A nanobody against a bacterial N-acetylmuramoyl-L-alanine amidase

The starting design was a nanobody of 117 residues, modelled on the surface of a bacterial N-acetylmuramoyl-L-alanine amidase. All structures and binding outcomes described here were computed, not measured.

Target sequence: MNKITIHSSATPASMDIGAKHIRQWHMAKGWHDIGYHWVIQRDGTLEKGRSTTLPGAHVKGHNRDNIGICLIGGMNAQHQPENNFTPAQMHTLQTALLLLTEHHSLGQQDIYAHNELNPNTSCPSFNLKQWLSRTFY

Starting nanobody, numbered sequentially along the chain: EVQLVESGGGLVQPGGSLRLSCAASGGTISTHWMGWFRQAPGKEREFVAAILGITGLTAYADSVKGRFTISADNSKNTAYLQMNSLKPEDTAVYYCAKFEGESWADWGQGTLVTVSS

Co-folded model of the target and the binder:
């Protein structure tokens, strides 16, 4: 694994879903499994997605050796990107990133927002670089 | 592109019931999250409920859990919102929309629900 990419589900804060909902949606699109390796629910629960031994399906052209983490939320009901993630989700993300970067010998420079790899999206609807600098400085 | 048409709105007394319909044409909706949203006068639009028709999985806003039930009839390409135990706070224009993966789209024109004595 050479990268970690942070995504949102692009769903309203009040639409409280998890890995099961995303898996079923991705499979309804014709995929074999959920495209993300990890999902962080609104309450901060970390759920397994696709096996980390397999390539994800979360960034076209960048899925090889790239761990996909999805935060539930990131959109408001007015069809606009919104940083609406909970403190519990952000705490879980911090813990997950510490564990994954240690395990795969990665640094902060290997952690990407989805929109850094695909400029046509606002996902994950928050400034990842700013959050990393405040969290790990 | 799918065209969505909401129907079933009206005037109802508190404690009453209504069933809203979201009929779709121009494409199949069962493989997408279909959602109901509402907008009360002077308020921002809010999420109400969603269903993935092919599996029957649902999600609800806390404010409507236990009172509202979302369902789908895939053969009619239609989603429904059964609203029970209606309160004045449920007064709003109700919209349906299709989830496109990063956004909600194909919004219908809305149907007005008024809950009043």
């Amino acid at each position: 694994m050479n990268k970690i990419t942070i995504h949102s589900s692009a769903t309203p804060a009040s639409m409280d879903i998890g890995a099961k909902h995303i898996r079923q949606w991705h499979m309804a699109k014709g995929w074999h499994d959920i495209g993300y390796h990890w999902v962080i629910q609104r309450d901060g629960t970390l759920e397994k997605g696709r096996s980390t031994t397999l390539p994800g399906a979360h960034v076209k052209g960048h899925n090889r050796d790239n761990i996909g983490i999805c935060l539930i939320g990131g959109m408001n009901a007015q069809h606009q990107p919104e940083n609406n993630f909970t403190p519990a989700q952000m705490h879980t993300l911090q813990t997950a990133l510490l564990l994954l970067t240690e395990h795969h010998s990665l640094g902060q420079q290997d952690i990407y927002a989805h929109n850094e790899l695909n400029p046509n999206t606002s996902c994950p609807s928050f400034n990842l670089k700013q959050w990393l600098s405040r969290t790990f400085y | 592109e799918v065209q969505l048409v909401e129907s079933g709105g009206g005037l109802v007394q508190p404690g009453g019931s209504l069933r809203l319909s979201c009929a779709a044409s121009g494409g199949t909706i069962s493989t997408h999250w279909m959602g109901w949203f509402r907008q009360a006068p002077g308020k921002e639009r809010e999420f109400v409920a969603a269903i993935l028709g092919i599996t029957g999985l649902t999600a609800y806003a806390d404010s409507v859990k236990g009172r509202f039930t979302i369902s789908a009839d895939n053969s009619k390409n239609t989603a429904y919102l059964q609203m029970n135990s209606l309160k004045p706070e449920d007064t709003a224009v109700y919209y349906c929309a299709k989830f496109e993966g990063e956004s909600w789209a194909d919004w219908g024109q809305g149907t007005l629900v008024t809950v009043s004595s």

The nanobody lay across a target helix and its neighbouring loops. W33 in CDR1 rested against the target's M15, H21 and W25, while L52, T55 and L57 in CDR2 together covered helix residues K20, Q24 and W25. Framework residue F47 met the target's P12, S14 and M15. In CDR3, F99 touched A10 and W25, E102 hydrogen-bonded to T121, and W104 lay against M15 and formed a backbone hydrogen bond with H79. Replacements below refer to the nanobody, and each trial was built on and compared with the best design so far.

The first trial combined L to I at position 57 with G to D at position 101, and raised predicted affinity for the target. I57 kept leucine's contacts with the target's K20 and Q24 and added H21. D101 only grazed W25 and K29, but brought a negative charge near that lysine. Either could have helped, and both were carried forward.

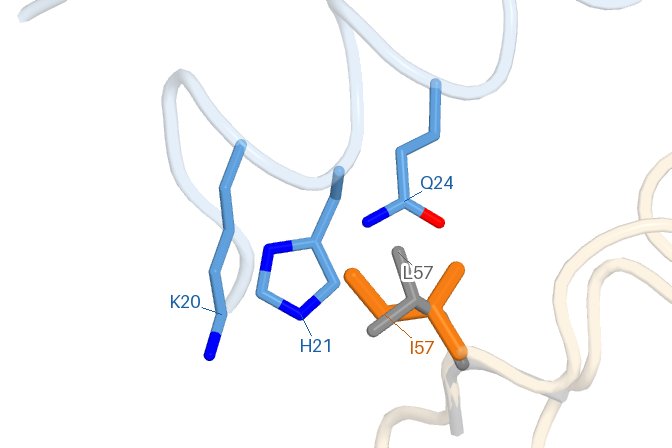
L to I at position 57 beside K20, H21 and Q24, with the old side chain gray, the new one orange and target residues blue. Here and below, any dashes link polar atoms that lie close in one sampled model; the text counts only contacts that most of the models share.

Incorporating T to L at position 55 and E to M at position 102 was predicted to reduce affinity greatly. T55 had hydrogen-bonded to the target's Q24 and E102 to T121, bonds that the hydrophobic side chains could not reproduce. No reliable pose emerged to test that explanation, and the pair was dropped.

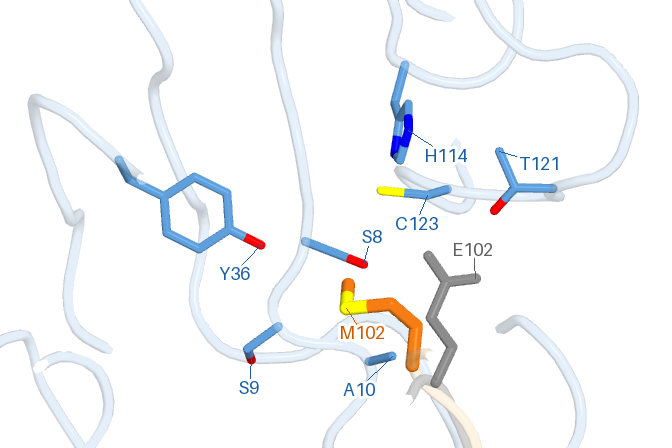
E to M at position 102, with the target's A10, T121 and their neighbours.

With L to S at position 52 and F to Y at position 99 in place, predicted binding fell sharply. L52 had lain against the target's Q24 and W25, and F99 against A10 and W25. Serine removed hydrophobic surface and tyrosine added a hydroxyl, but the complex could not be modelled with confidence, leaving the cause open. Neither was kept.

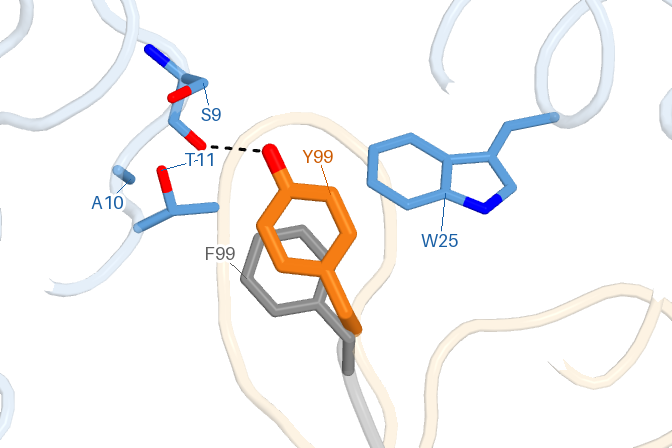
F to Y at position 99, with the target's S9, A10, T11 and W25.

Against the same baseline, W to N at position 104 raised predicted affinity by a large margin. Tryptophan had contacted the target's M15 and H79, whereas asparagine only brushed H79. Around it, F99 moved from W25 to M15, and D101 gained a backbone hydrogen bond with H79. Removing the bulky ring probably let CDR3 settle more favorably. The replacement was retained.

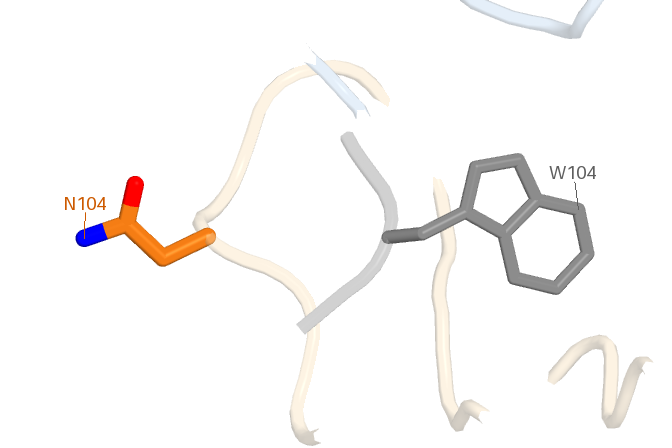
W to N at position 104, with the old binder laid onto the new pose and no target residue close enough to draw.

Incorporating T to S at position 55 and E to D at position 100 boosted predicted affinity. S55 stayed against the target's Q24 without threonine's hydrogen bond. E100 had rested on W25, while the shorter D100 formed a backbone hydrogen bond with H79. E102 also bonded to H79, leaving T121, as D101 lost its H79 bond and A59 reached M15. The gain could not be assigned to either replacement, and both were carried forward.

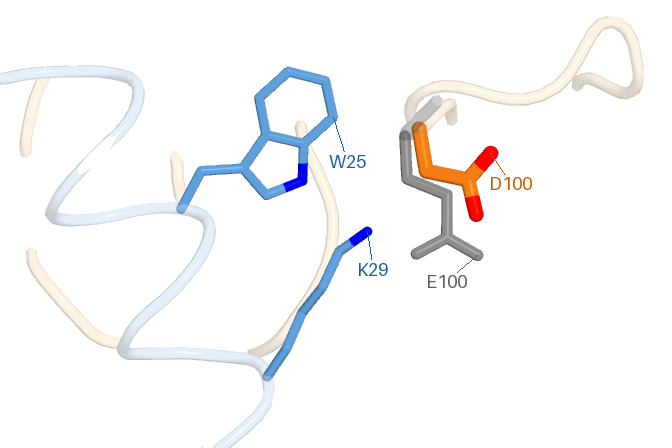
E to D at position 100, with the target's W25 and K29.

With T to G at position 31 and F to W at position 99 in place, predicted binding stayed about level. Threonine had hardly touched the target, while G31 made a backbone hydrogen bond with its W25. W99 met M15 and H79, as phenylalanine by now did. Elsewhere S30 and S103 gained hydrogen bonds, but S55 left Q24 and E102 lost its bond to H79. These shifts may have cancelled, and the pair was not adopted.

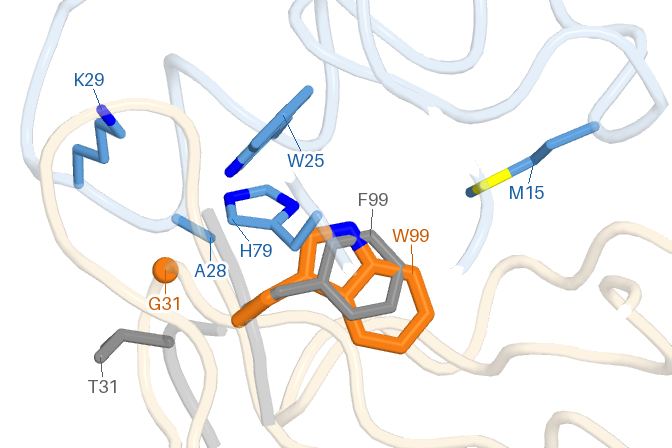
F to W at position 99 and T to G at position 31, with the target's M15, W25, A28, K29 and H79.

Relative to the best design so far, L to F at position 52 with D to N at position 100 greatly lowered predicted affinity. F52 touched the target's W25 and A28 but no longer Q24, and N100 lost the backbone bond to H79. T58 also lost a backbone bond to H21, and A59 left M15. The larger ring may have displaced CDR2, although the lost charge at position 100 could also have mattered. Both were discarded.

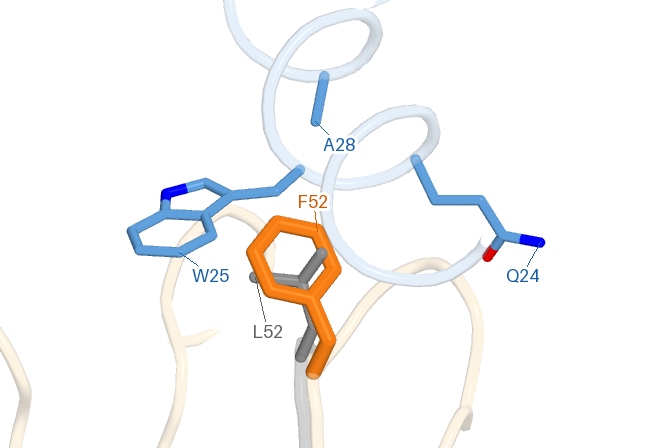
L to F at position 52, with the target's Q24, W25 and A28.

Incorporating T to G at position 31 and E to G at position 102 left predicted affinity essentially unaltered. G31 again bonded through the backbone to the target's W25, and G102 preserved glutamate's backbone bond with H79. That bond needed no side chain, which may explain the tolerance. The best design so far stood.

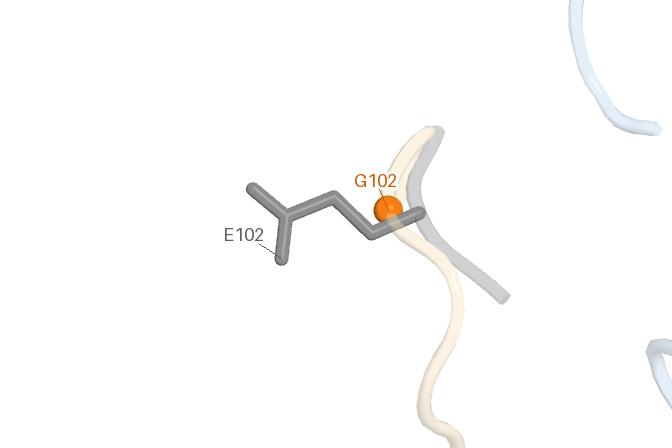
E to G at position 102, with no target residue close enough to draw.

With W to I at position 33 and L to W at position 52 in place, predicted binding fell steeply. W33 had spanned the target's M15, H21 and W25, with L52 also meeting W25. Shrinking one and enlarging the other plausibly spoiled this hydrophobic fit, though there was no dependable pose to inspect. The pair was dropped.

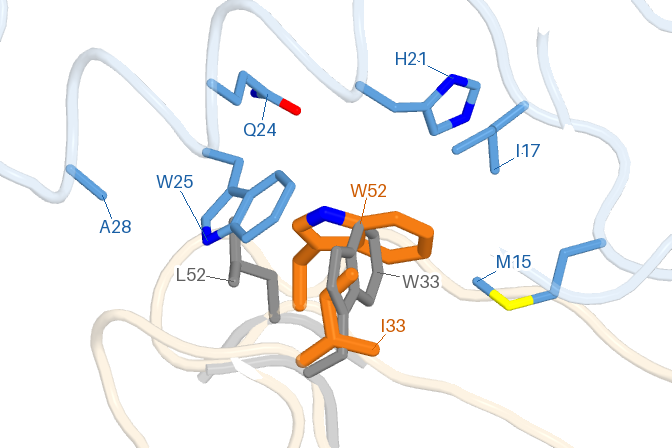
L to W at position 52 and W to I at position 33, with the target's M15, I17, H21, Q24, W25 and A28.

Against the best design so far, F to W at position 99 alone lowered predicted affinity. The larger ring reached the same target residues, M15 and H79, while E102 lost its backbone bond to H79. That bond had also vanished when W99 accompanied G31, although the prediction then stayed level. The extra bulk seemed to disturb the loop without adding partners, and F99 stayed.

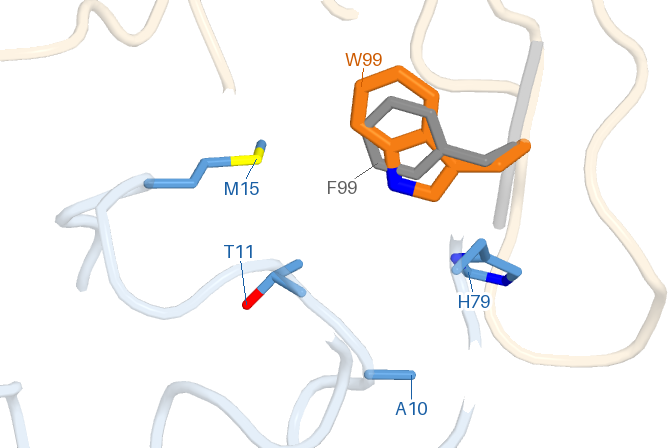
F to W at position 99, with the target's A10, T11, M15 and H79.

Incorporating I to Y at position 57 and N to Y at position 104 reduced predicted affinity greatly. Y57 still met the target's K20, H21 and Q24, and Y104, like asparagine, scarcely reached H79. Nearby, however, T58 lost its bond to H21 and A59 its contact with M15. Crowding by either ring was a possible cause, and neither was kept.

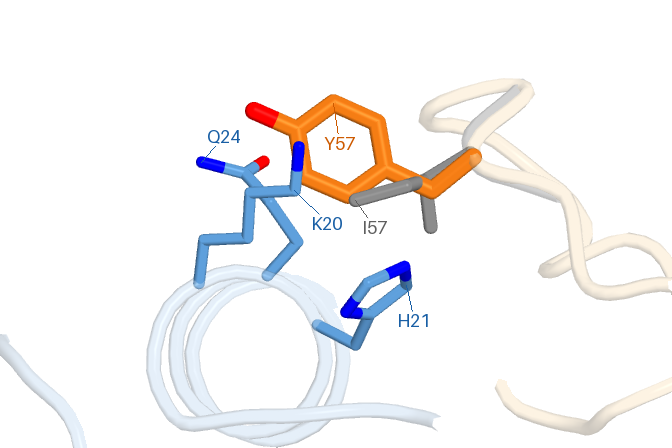
I to Y at position 57, with the target's K20, H21 and Q24.

With T to V at position 31 and D to A at position 100 in place, predicted binding stayed about level. V31 remained at the fringe, near the target's A28. A100 kept the backbone bond to H79, suggesting that an acid was not essential here. E102 returned to T121, and S103 bonded to H79 instead. The pair was not adopted.

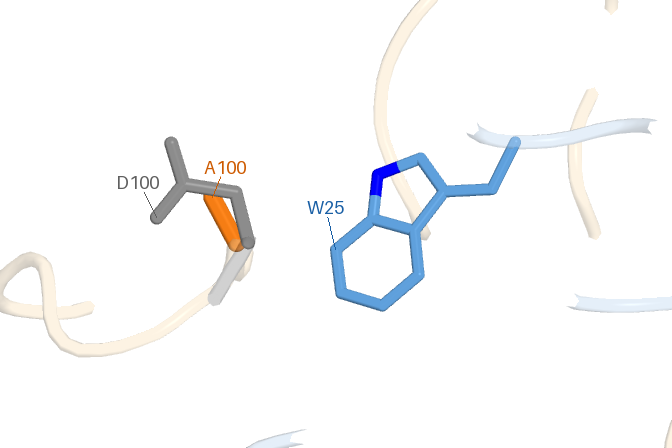
D to A at position 100, with the target's W25.

Compared with the best design so far, S to T at position 55 with D to Y at position 100 lowered predicted affinity by a large margin. T55 regained its hydrogen bond to the target's Q24, but Y100 lost the backbone bond to H79 and only skimmed W25, from which D101 also withdrew. Since earlier leading designs had carried T55, tyrosine was the likelier cause, though it was not tested alone. Both were discarded.

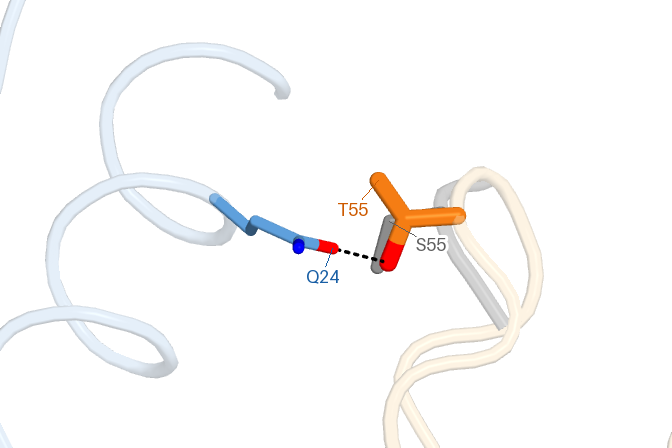
S to T at position 55, with the target's Q24.

Incorporating T to G at position 31 alone made no clear difference to predicted affinity. Both residues only skirted the target's W25 and A28, with glycine also near K29, and the backbone bond seen in the paired trials did not appear. The side chain evidently contributed little, and T31 stayed.

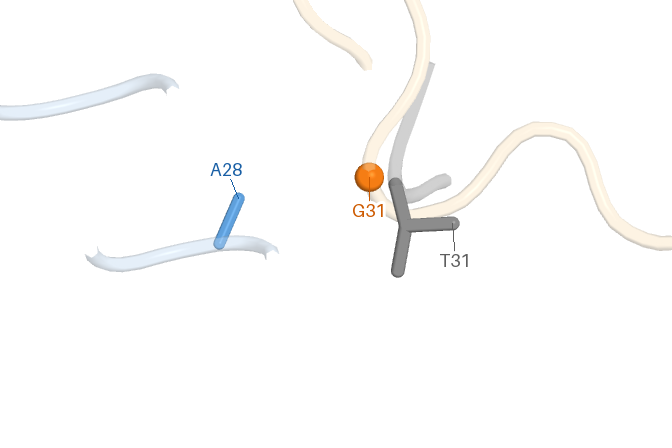
T to G at position 31, with the target's A28.

With D to V at position 101 in place, predicted binding fell. By this stage D101 lay against the target's W25 and formed a salt bridge with K29. Valine touched W25 and A10 but could not pair with the charge. D100 took over the bridge, while the backbone bond to H79 passed from E102 to S103. This rearrangement apparently did not fully compensate, and D101 was retained.

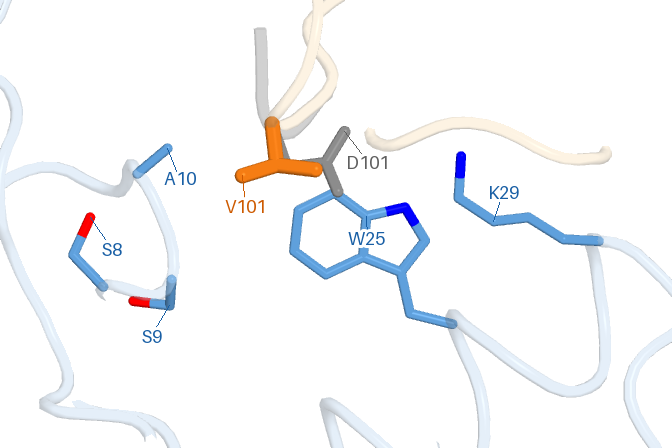
D to V at position 101, with the target's S8, S9, A10, W25 and K29.

The best design overall came from the fifth trial and carried S55, I57, D100, D101 and N104. Its interface was modelled with confidence, and it was predicted to bind far better than the start.

Final sequence: EVQLVESGGGLVQPGGSLRLSCAASGGTISTHWMGWFRQAPGKEREFVAAILGISGITAYADSVKGRFTISADNSKNTAYLQMNSLKPEDTAVYYCAKFDDESNADWGQGTLVTVSS

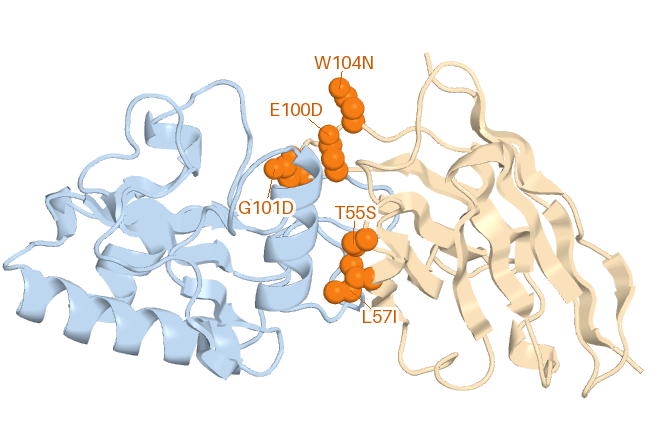
The final complex, with the target pale blue, the binder pale orange and side chains that differ from the start as orange spheres.

For this target, the predictions favored hydrophobic cover over M15, H21 and W25, supplied chiefly by the binder's W33, with F47, A50, A59 and F99 around M15. Along the target helix they favored leucine at position 52, serine at 55 and isoleucine at 57, although these were only ever changed in pairs. In CDR3 they favored phenylalanine over tryptophan at 99, aspartate at 101 facing the target's K29, and the compact asparagine over tryptophan at 104.

The binder's positions 100 and 102 held the target's H79 through backbone bonds and tolerated alanine and glycine respectively, while position 31 mattered little. The predictions argued against removing the charge at 101 and, less certainly because the replacements came in pairs, against shrinking W33 or placing aromatic rings at 52, 57 or 100.